# Side-chain edits in a minibinder against an Rrf2 family regulator

The binder covered a largely helical surface of an Rrf2 family transcriptional regulator from Planctomycetota, where nonpolar and charged side chains lie close together. All structures and effects on binding were computed, and none has been tested experimentally.

Target sequence: MKLSRTVAYALQATMQLAVSDSDTPVPCSQIASKGEMPERFLLQVLRSLVNHGVLRSTRGVDGGYMLIRSPEEISLLDVIEAIDGPLDSKLPVTAAPDDVTQVNLQKALQDVTATARQQLESIKISQLITPPTMEVAAEESSSSETHFAAPQHQPVVRPPAHAATRTQSV

Starting minibinder, 66 residues: SRRERIYELESEFHKSLADAIKNNDKDFFGEDDDEEGKRARKEAIDILEDHYAQYGMKLEDILEDD

Predicted starting complex, target first:
């Protein structure tokens, strides 16, 4: 699975806002500067996040953006779908509902997609901005998460929480 | 009709981005000498090229409307 650069910008912006933990809106120019993102393009990304219920915006001189809910209530899936649309199978569907082979293929791909959606929904923004401070020696013996392509999570990235270096991509 | 099928599957974000490129949308990109607008246009083109490449398509084929 590949996450687009636009989704990466959206996630970076969302995580910046989550870490800021401020009741004060953050201007687009500040988000763009921290993430080294083109500001005018980022504005369109932020607009999409607002339209899909991830962020809210406040107008005026002191306006900007902030999370619409707490970081525990916003998932990776929420952000991804705000940009890429519903995470459904993209196979071209023929209008042949009596073709058993096509029906079986579509069902199989829908099941794979549903599993991916469930996992992405379970990963909350709060999990990504919290330092993984409790990785004690006992855990390294049996981390059963597999890492092949899966951006699962694992918050394998271990940035210090205060560095504000949140250039994470999933 | 492959283009029509892809267009129906696209998110609203990607559709609006492609339309802005096609129409040289000045509200999105500013005037031709706007340096920030140039960076935003380059980013939009790069993103759409990567996006359509996953379907084996070139952005220029998606944008042809003249």
């Amino acid at each position: 699975m590949k996450l687009s650069r636009t989704v990466a910008y959206a996630l970076q912006a969302t995580m910046q806002l989550a870490v800021s933990d401020s009741d004060t809106p953050v201007p687009c120019s500040q988000i763009a500067s921290k993430g080294e993102m083109p500001e005018r393009f980022l504005l369109q990304v932020l607009r999409s996040l607002v339209n899909h219920g991830v962020l809210r915006s406040t107008r005026g001189v002191d306006g900007g953006y902030m999370l619409i809910r707490s970081p525990e209530e916003i998932s990776l899936l929420d952000v991804i779908e705000a940009i890429d649309g519903p995470l459904d199978s993209k196979l071209p569907v023929t209008a042949a509902p009596d073709d058993v082979t096509q029906v079986n293929l579509q069902k199989a791909l829908q099941d794979v997609t549903a599993t991916a959606r469930q996992q992405l929904e379970s990963i909350k923004i709060s999990q990504l901005i919290t330092p993984p401070t409790m990785e004690v020696a006992a855990e390294e013996s049996s981390s059963s998460e597999t890492h092949f392509a899966a951006p699962q999570h694992q918050p394998v990235v271990r940035p210090p929480a205060h560095a504000a270096t949140r250039t994470q991509s999933v | 009709s492959r283009r029509e099928r892809i267009y129906e599957l696209e998110s609203e974000f990607h559709k609006s981005l492609a339309d802005a490129i096609k129409n040289n949308d000045k509200d999105f990109f500013g005037e031709d000498d706007d340096e920030e607008g140039k960076r935003a246009r380059k980013e939009a083109i790069d993103i759409l090229e990567d996006h359509y490449a996953q379907y084996g398509m070139k952005l220029e084929d998606i944008l042809e409307d003249d």

On the target, this surface comprised Arg5, Thr6 and Tyr9 near the amino terminus, the loop carrying Pro38, the helix from Glu39 to His52, and a patch around Ile83 and Asp84. The binder met it with its second and third helices and adjoining loops. Each trial edited the best design so far, called the baseline, and was compared with it.

## 1. F28Q+A40V+D50Y

In silico, the F28Q+A40V+D50Y variant's affinity declined relative to the baseline. The binder's loop residue Phe28 had rested on target Gln44, while in its third helix Ala40 had lain against target Arg40 and Phe41, and Asp50 had paired with target Arg5. The variant could not be placed reliably. Crowding by the branched valine was one possible cause, but the edits were not separated.

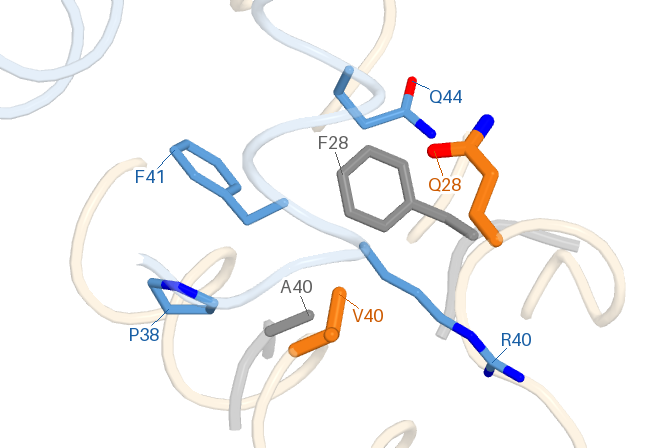
F28Q and A40V near target Pro38, Arg40, Phe41 and Gln44, with old side chains in gray, new ones in orange and target residues in blue. Only one of the repeated predictions is pictured each time, with dashes for its possible hydrogen bonds; some don't hold up in repeat predictions, and the text doesn't count them.

## 2. R39A

Variant R39A showed no change in predicted affinity. This third-helix position only grazed target Pro38 with either residue, suggesting that the long, charged side chain had contributed little.

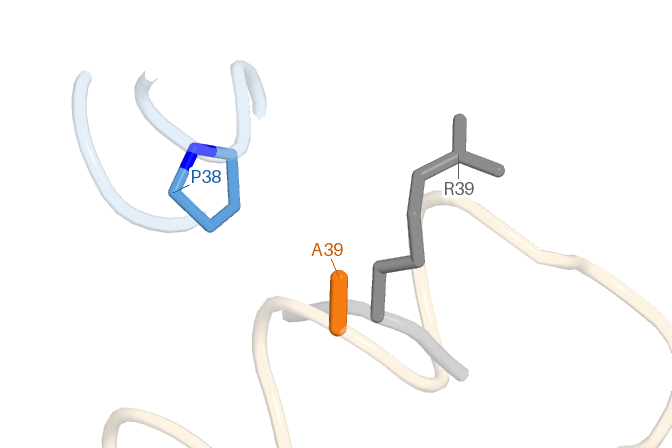
R39A beside target Pro38.

## 3. E43M

Introduced into the binder's third helix, E43M was a predicted improvement for binding. Glutamate had formed a salt bridge with target Arg5 and a hydrogen bond to Tyr9. Methionine gave up both, kept the packing against target Tyr9, Pro38 and Phe41, and reached Met37 as well. A flexible, nonpolar chain plausibly suited these hydrophobic neighbours, and E43M entered the baseline.

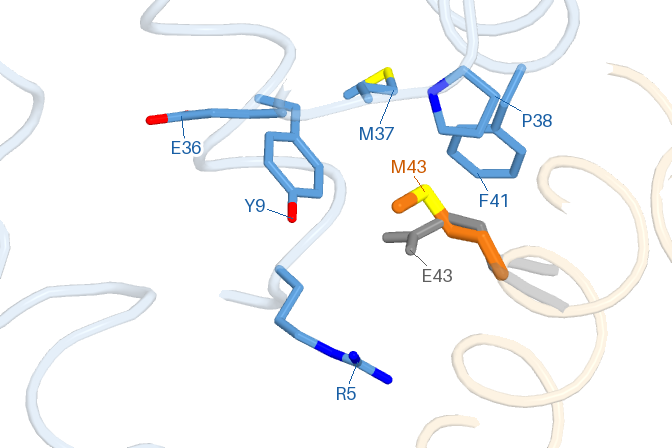
E43M among target Arg5, Tyr9, Met37, Pro38 and Phe41.

## 4. F29Y

F29Y left the binder's modelled hold on the target as it was. Phenylalanine in this loop had only brushed target Arg40, whereas tyrosine made a backbone hydrogen bond with it. The added contact brought no evident benefit, and the baseline kept Phe29.

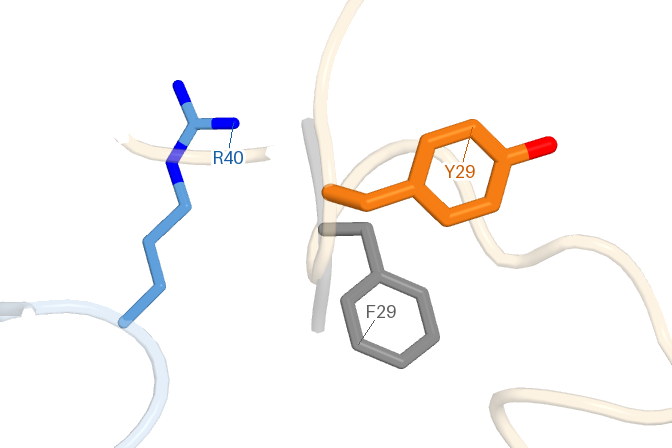
F29Y beside target Arg40.

## 5. E36A

The E36A variant's computed affinity fell below the baseline's. Early in the binder's third helix, Glu36 had packed against target Pro38 and Glu39 and hydrogen-bonded to the latter's backbone. With alanine, no dependable arrangement emerged. Backbone NH groups at the start of a helix lack partners, so the carboxylate had probably capped the target helix, which a methyl group cannot do.

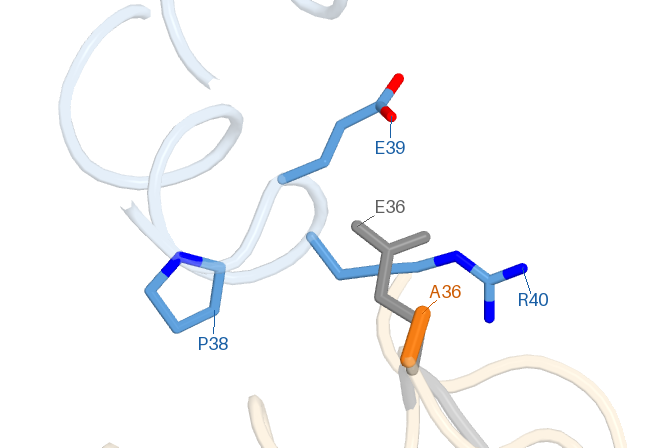
E36A near target Pro38, Glu39 and Arg40.

## 6. F13I+D27N+A44V

Variant F13I+D27N+A44V gave a predicted loss in affinity. Phe13, in the binder's second helix, had spanned target Thr6, Phe41, Gln44, Val45, Ser48 and Ile83; isoleucine no longer reached Phe41 or Ser48. In the loop, Asn27 lost aspartate's faint contact with target Arg40, while third-helix Val44 met target Phe41 as alanine had. Removal of the ring seemed the likeliest cause, though it was not isolated.

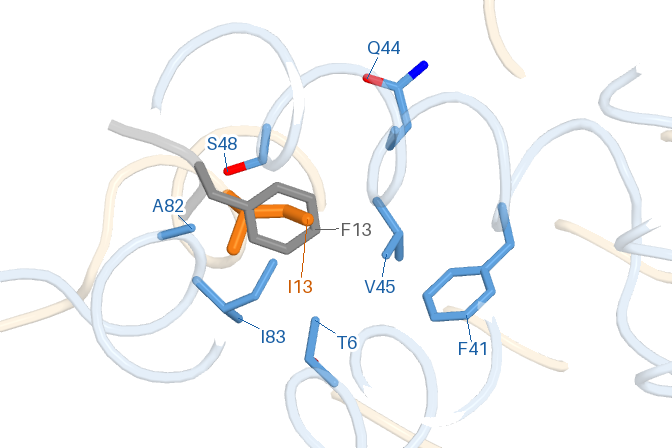
F13I among target Thr6, Phe41, Gln44, Val45, Ser48 and Ile83.

## 7. A18L+R39A+D46E

Introduced together, A18L+R39A+D46E were predicted to improve binding. Second-helix position 18 had no lasting target contact with either residue, and binder Ala39 met target Pro38 as arginine had. In the third helix, Glu46 formed a salt bridge with target Arg5, which the shorter aspartate had scarcely reached. That extra reach offered a plausible explanation, although only R39A had been tried alone. All three edits joined the baseline.

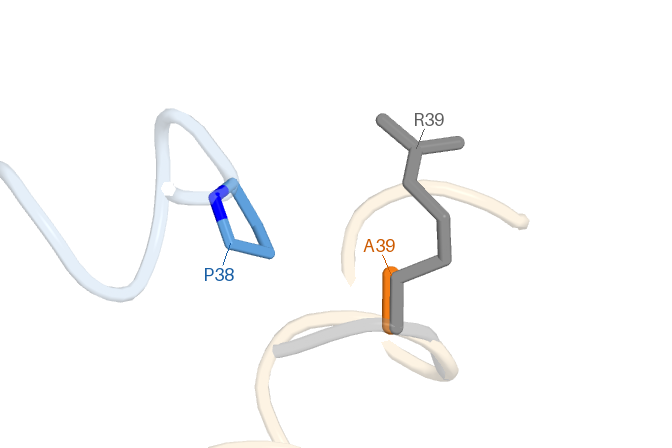
R39A next to target Pro38.

## 8. E12D+M43E+I47V

E12D+M43E+I47V left the predicted grip essentially unchanged. The binder's Asp12 drew back from target His52, and its Val47 met target Phe41 as isoleucine had. Restored Glu43 regained its bonds to target Arg5 and Tyr9 but lost Met37. Methionine's earlier advantage may therefore have depended on context, or been offset by the other edits. The baseline retained Met43.

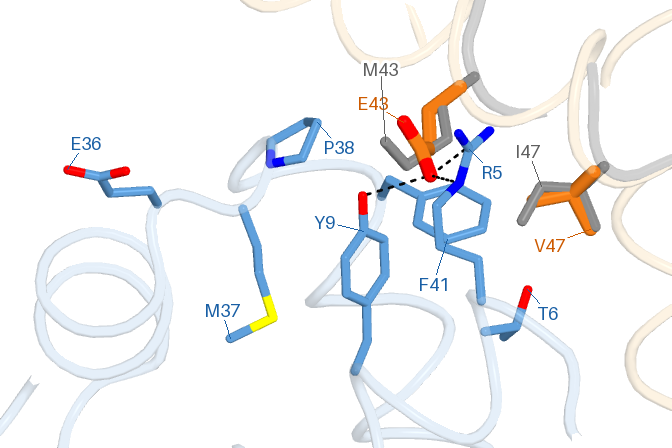
M43E and I47V near target Arg5, Tyr9, Met37, Pro38 and Phe41.

## 9. F13Q+A44M+E46K

In silico, the F13Q+A44M+E46K variant's affinity dropped far below the baseline's, and its position on the target became uncertain. In the binder, polar glutamine replaced the broadly packed Phe13, a long methionine replaced the alanine against target Phe41, and lysine reversed the charge that had paired with target Arg5. Lost packing, crowding and repulsion could each have contributed.

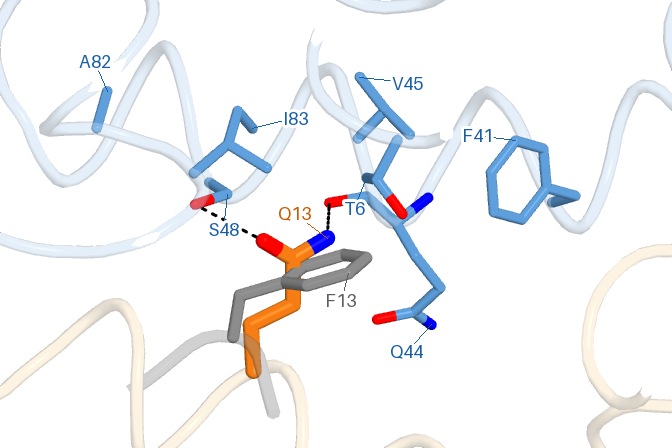
F13Q among target Thr6, Phe41, Gln44, Val45, Ser48 and Ile83.

## 10. A40I

Variant A40I showed a loss in computed affinity. Alanine had fitted against target Arg40 and Phe41, whereas isoleucine met Pro38 and Arg40. Nearby, binder Ala39 lost target Pro38, binder Ala44 lost target Phe41, and binder Glu36 exchanged its backbone hydrogen bond for a salt bridge with target Arg40. The larger side chain apparently pushed the third helix out of its close fit.

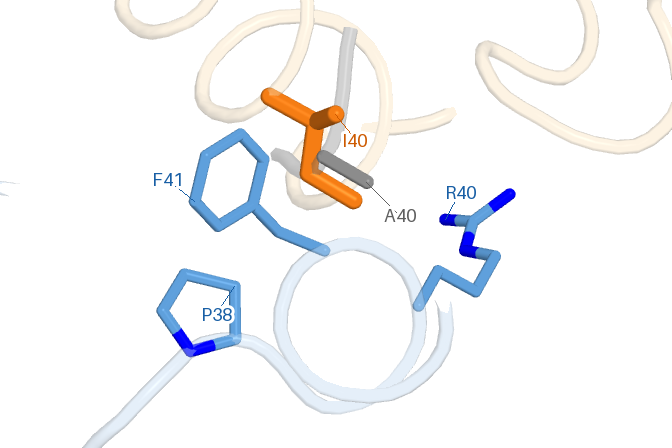
A40I against target Pro38, Arg40 and Phe41.

## 11. F28E

Introduced into the binder's loop, F28E was a neutral change for predicted binding. Packing against target Gln44 gave way to a salt bridge with target Arg47. The two interactions may have been of similar value, or both minor, and Phe28 stayed.

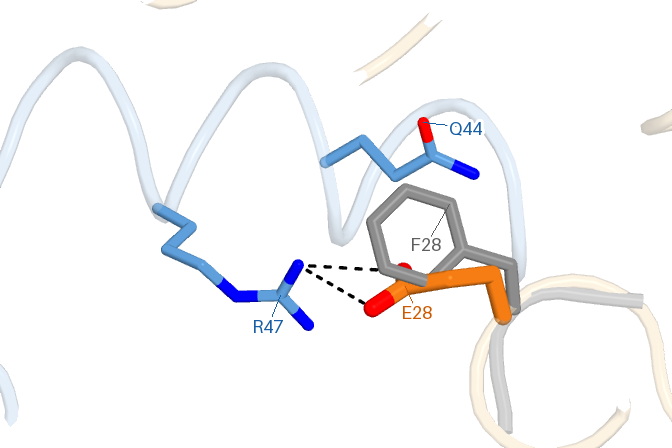
F28E near target Gln44 and Arg47.

## 12. F28S+A44G+D50W

F28S+A44G+D50W left the modelled hold about as it was. The binder's Ser28 only skimmed target Arg40 and Gln44, and its Gly44 all but lost target Phe41. Its Trp50 lay against target Lys2 and Ser4, replacing a marginal contact with Arg5. Either the new packing compensated for the losses or these positions were permissive. None of the edits was kept.

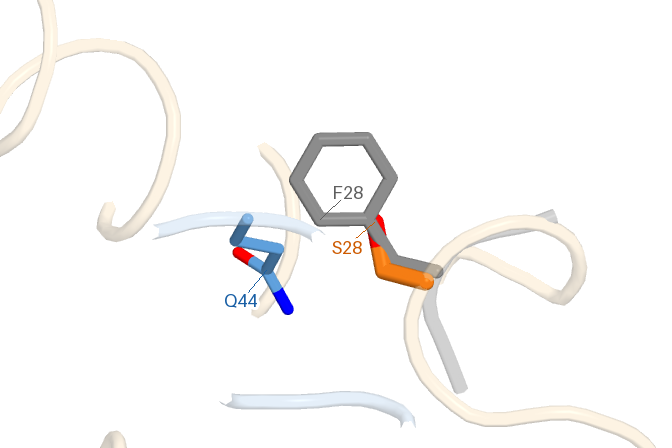
F28S beside target Gln44.

## 13. R5L

The R5L variant's computed affinity was on par with the baseline's. The binder's own Arg5, in its first helix, had made only glancing contact with target Val93, and leucine found no consistent partner. The position appeared peripheral and was left unchanged.

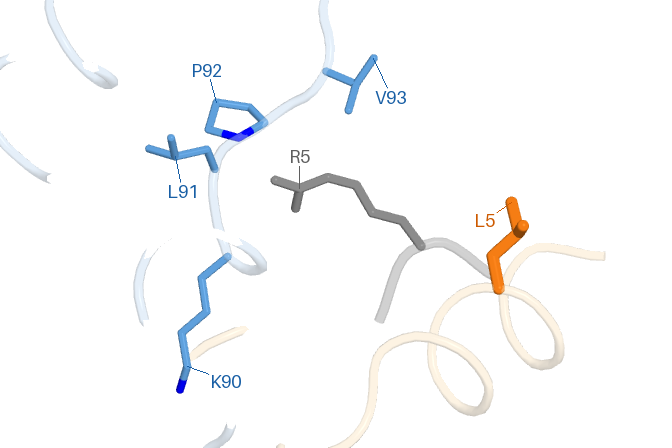
R5L near target Lys90, Leu91, Pro92 and Val93.

## 14. A40R

Variant A40R gave a large loss in predicted affinity. The new arginine still lay against target Arg40 and Phe41, but brought its positive charge close to that of the target's arginine. The binder shifted, and its Phe13 lost target Phe41 and Ser48. As with isoleucine, bulk probably spoiled the fit, here compounded by repulsion.

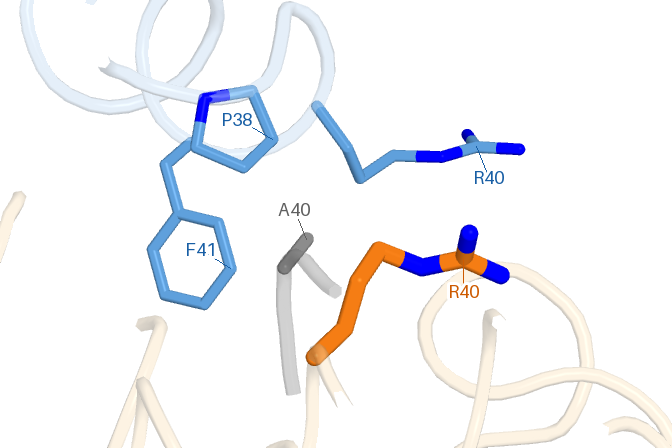
A40R against target Pro38, Arg40 and Phe41.

## 15. H14L+F29Y+A39K

Introduced together, H14L+F29Y+A39K were a predicted setback for binding. Second-helix His14 had rested on target Asp84, and leucine made no stable contact. The binder's Tyr29 still only grazed target Arg40, and its Lys39 still met target Pro38. Because F29Y and an arginine at binder position 39 had been tolerated, the nonpolar leucine near an acidic residue was the main suspect, though not tested alone.

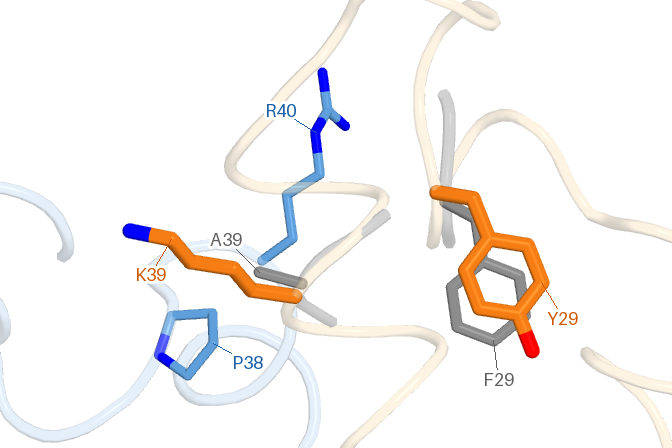
A39K and F29Y near target Pro38 and Arg40.

## 16. E12D

E12D left the predicted hold unchanged. Both acidic residues lay against target His52 from the binder's second helix, so chain length seemed unimportant there. The baseline kept Glu12.

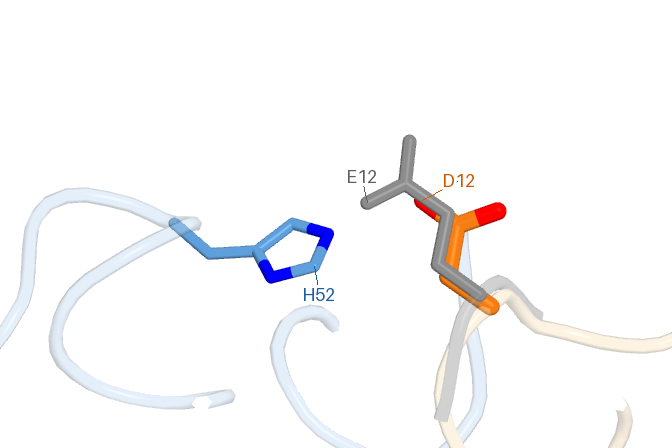
E12D beside target His52.

## 17. E36D

In silico, the E36D variant's affinity improved over the baseline. Binder Glu36 had hydrogen-bonded to the backbone of target Glu39; aspartate bonded to the backbones of both Glu39 and Arg40 and also packed against Pro38. The shorter, less flexible side chain probably positioned its carboxylate better as a helix cap, consistent with the predicted cost of alanine. E36D was carried forward.

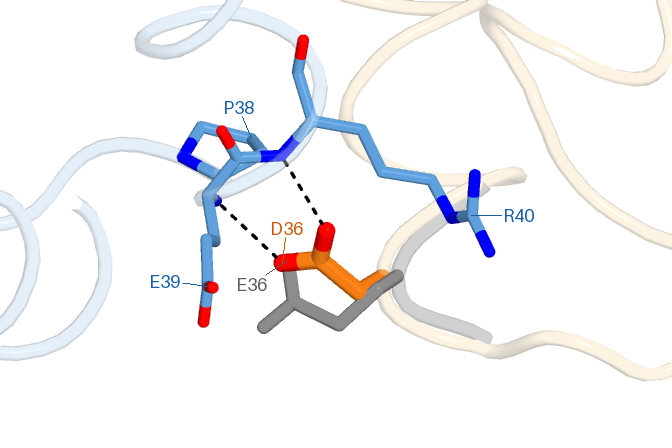
E36D against target Pro38, Glu39 and Arg40.

## 18. E10S+H14Q+I47V

Variant E10S+H14Q+I47V showed a gain in predicted affinity. Binder loop position 10 had no persistent target contact before or after. The binder's Gln14 remained polar but touched target Asp84 more lightly than histidine, and its Val47 traded packing on target Phe41 for faint contacts with Arg5, Thr6 and Phe41. The contacts did not explain the gain, and all three edits were kept.

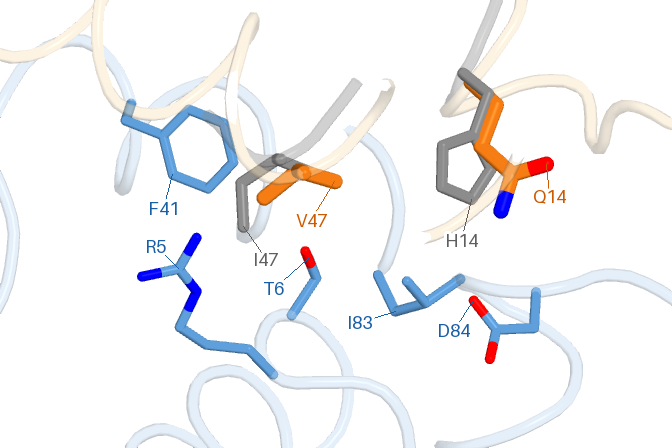
I47V and H14Q near target Arg5, Thr6, Phe41, Ile83 and Asp84.

## The resulting design

The best design carried E10S+H14Q+A18L+E36D+R39A+E43M+D46E+I47V. It was predicted to bind far better than the starting binder, with a confidently modelled interface.

Final sequence: SRRERIYELSSEFQKSLLDAIKNNDKDFFGEDDDEDGKAARKMAIEVLEDHYAQYGMKLEDILEDD

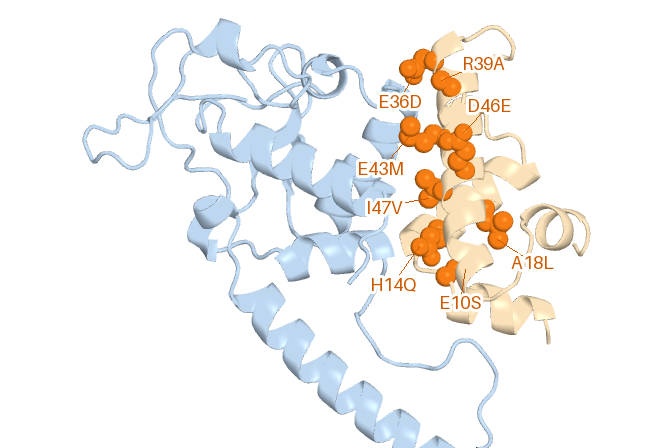
The final complex, with the target in pale blue, the binder in pale orange and side chains that differ from the start as orange spheres.

## What the predictions favored

The predictions favored nonpolar packing around target Phe41, flanked by acidic residues. Binder position 13 was best served by phenylalanine, which reached target Thr6, Phe41, Gln44, Val45 and Ile83, although its replacements were tried only in combination. Binder Leu17 and Ala44 also met that target phenylalanine. Methionine suited binder position 43, against target Tyr9, Met37, Pro38 and Phe41, but glutamate remained workable in one combination.

At the start of the target's Glu39 helix, the models favored a small alanine at binder position 40 and a capping carboxylate at position 36, preferably aspartate. Binder Asp34 paired with target Arg40, binder Glu46 and Asp50 paired with target Arg5, and binder Ser11 hydrogen-bonded to the backbone of target Ile83. Binder positions 5, 12, 28, 29 and 39 tolerated substitution.

The clearest things to avoid in the binder were bulk or positive charge at position 40 and loss of the carboxylate at position 36. Less directly, the predictions also argued against removing the ring at 13, placing leucine at 14 or reversing the charge at 46.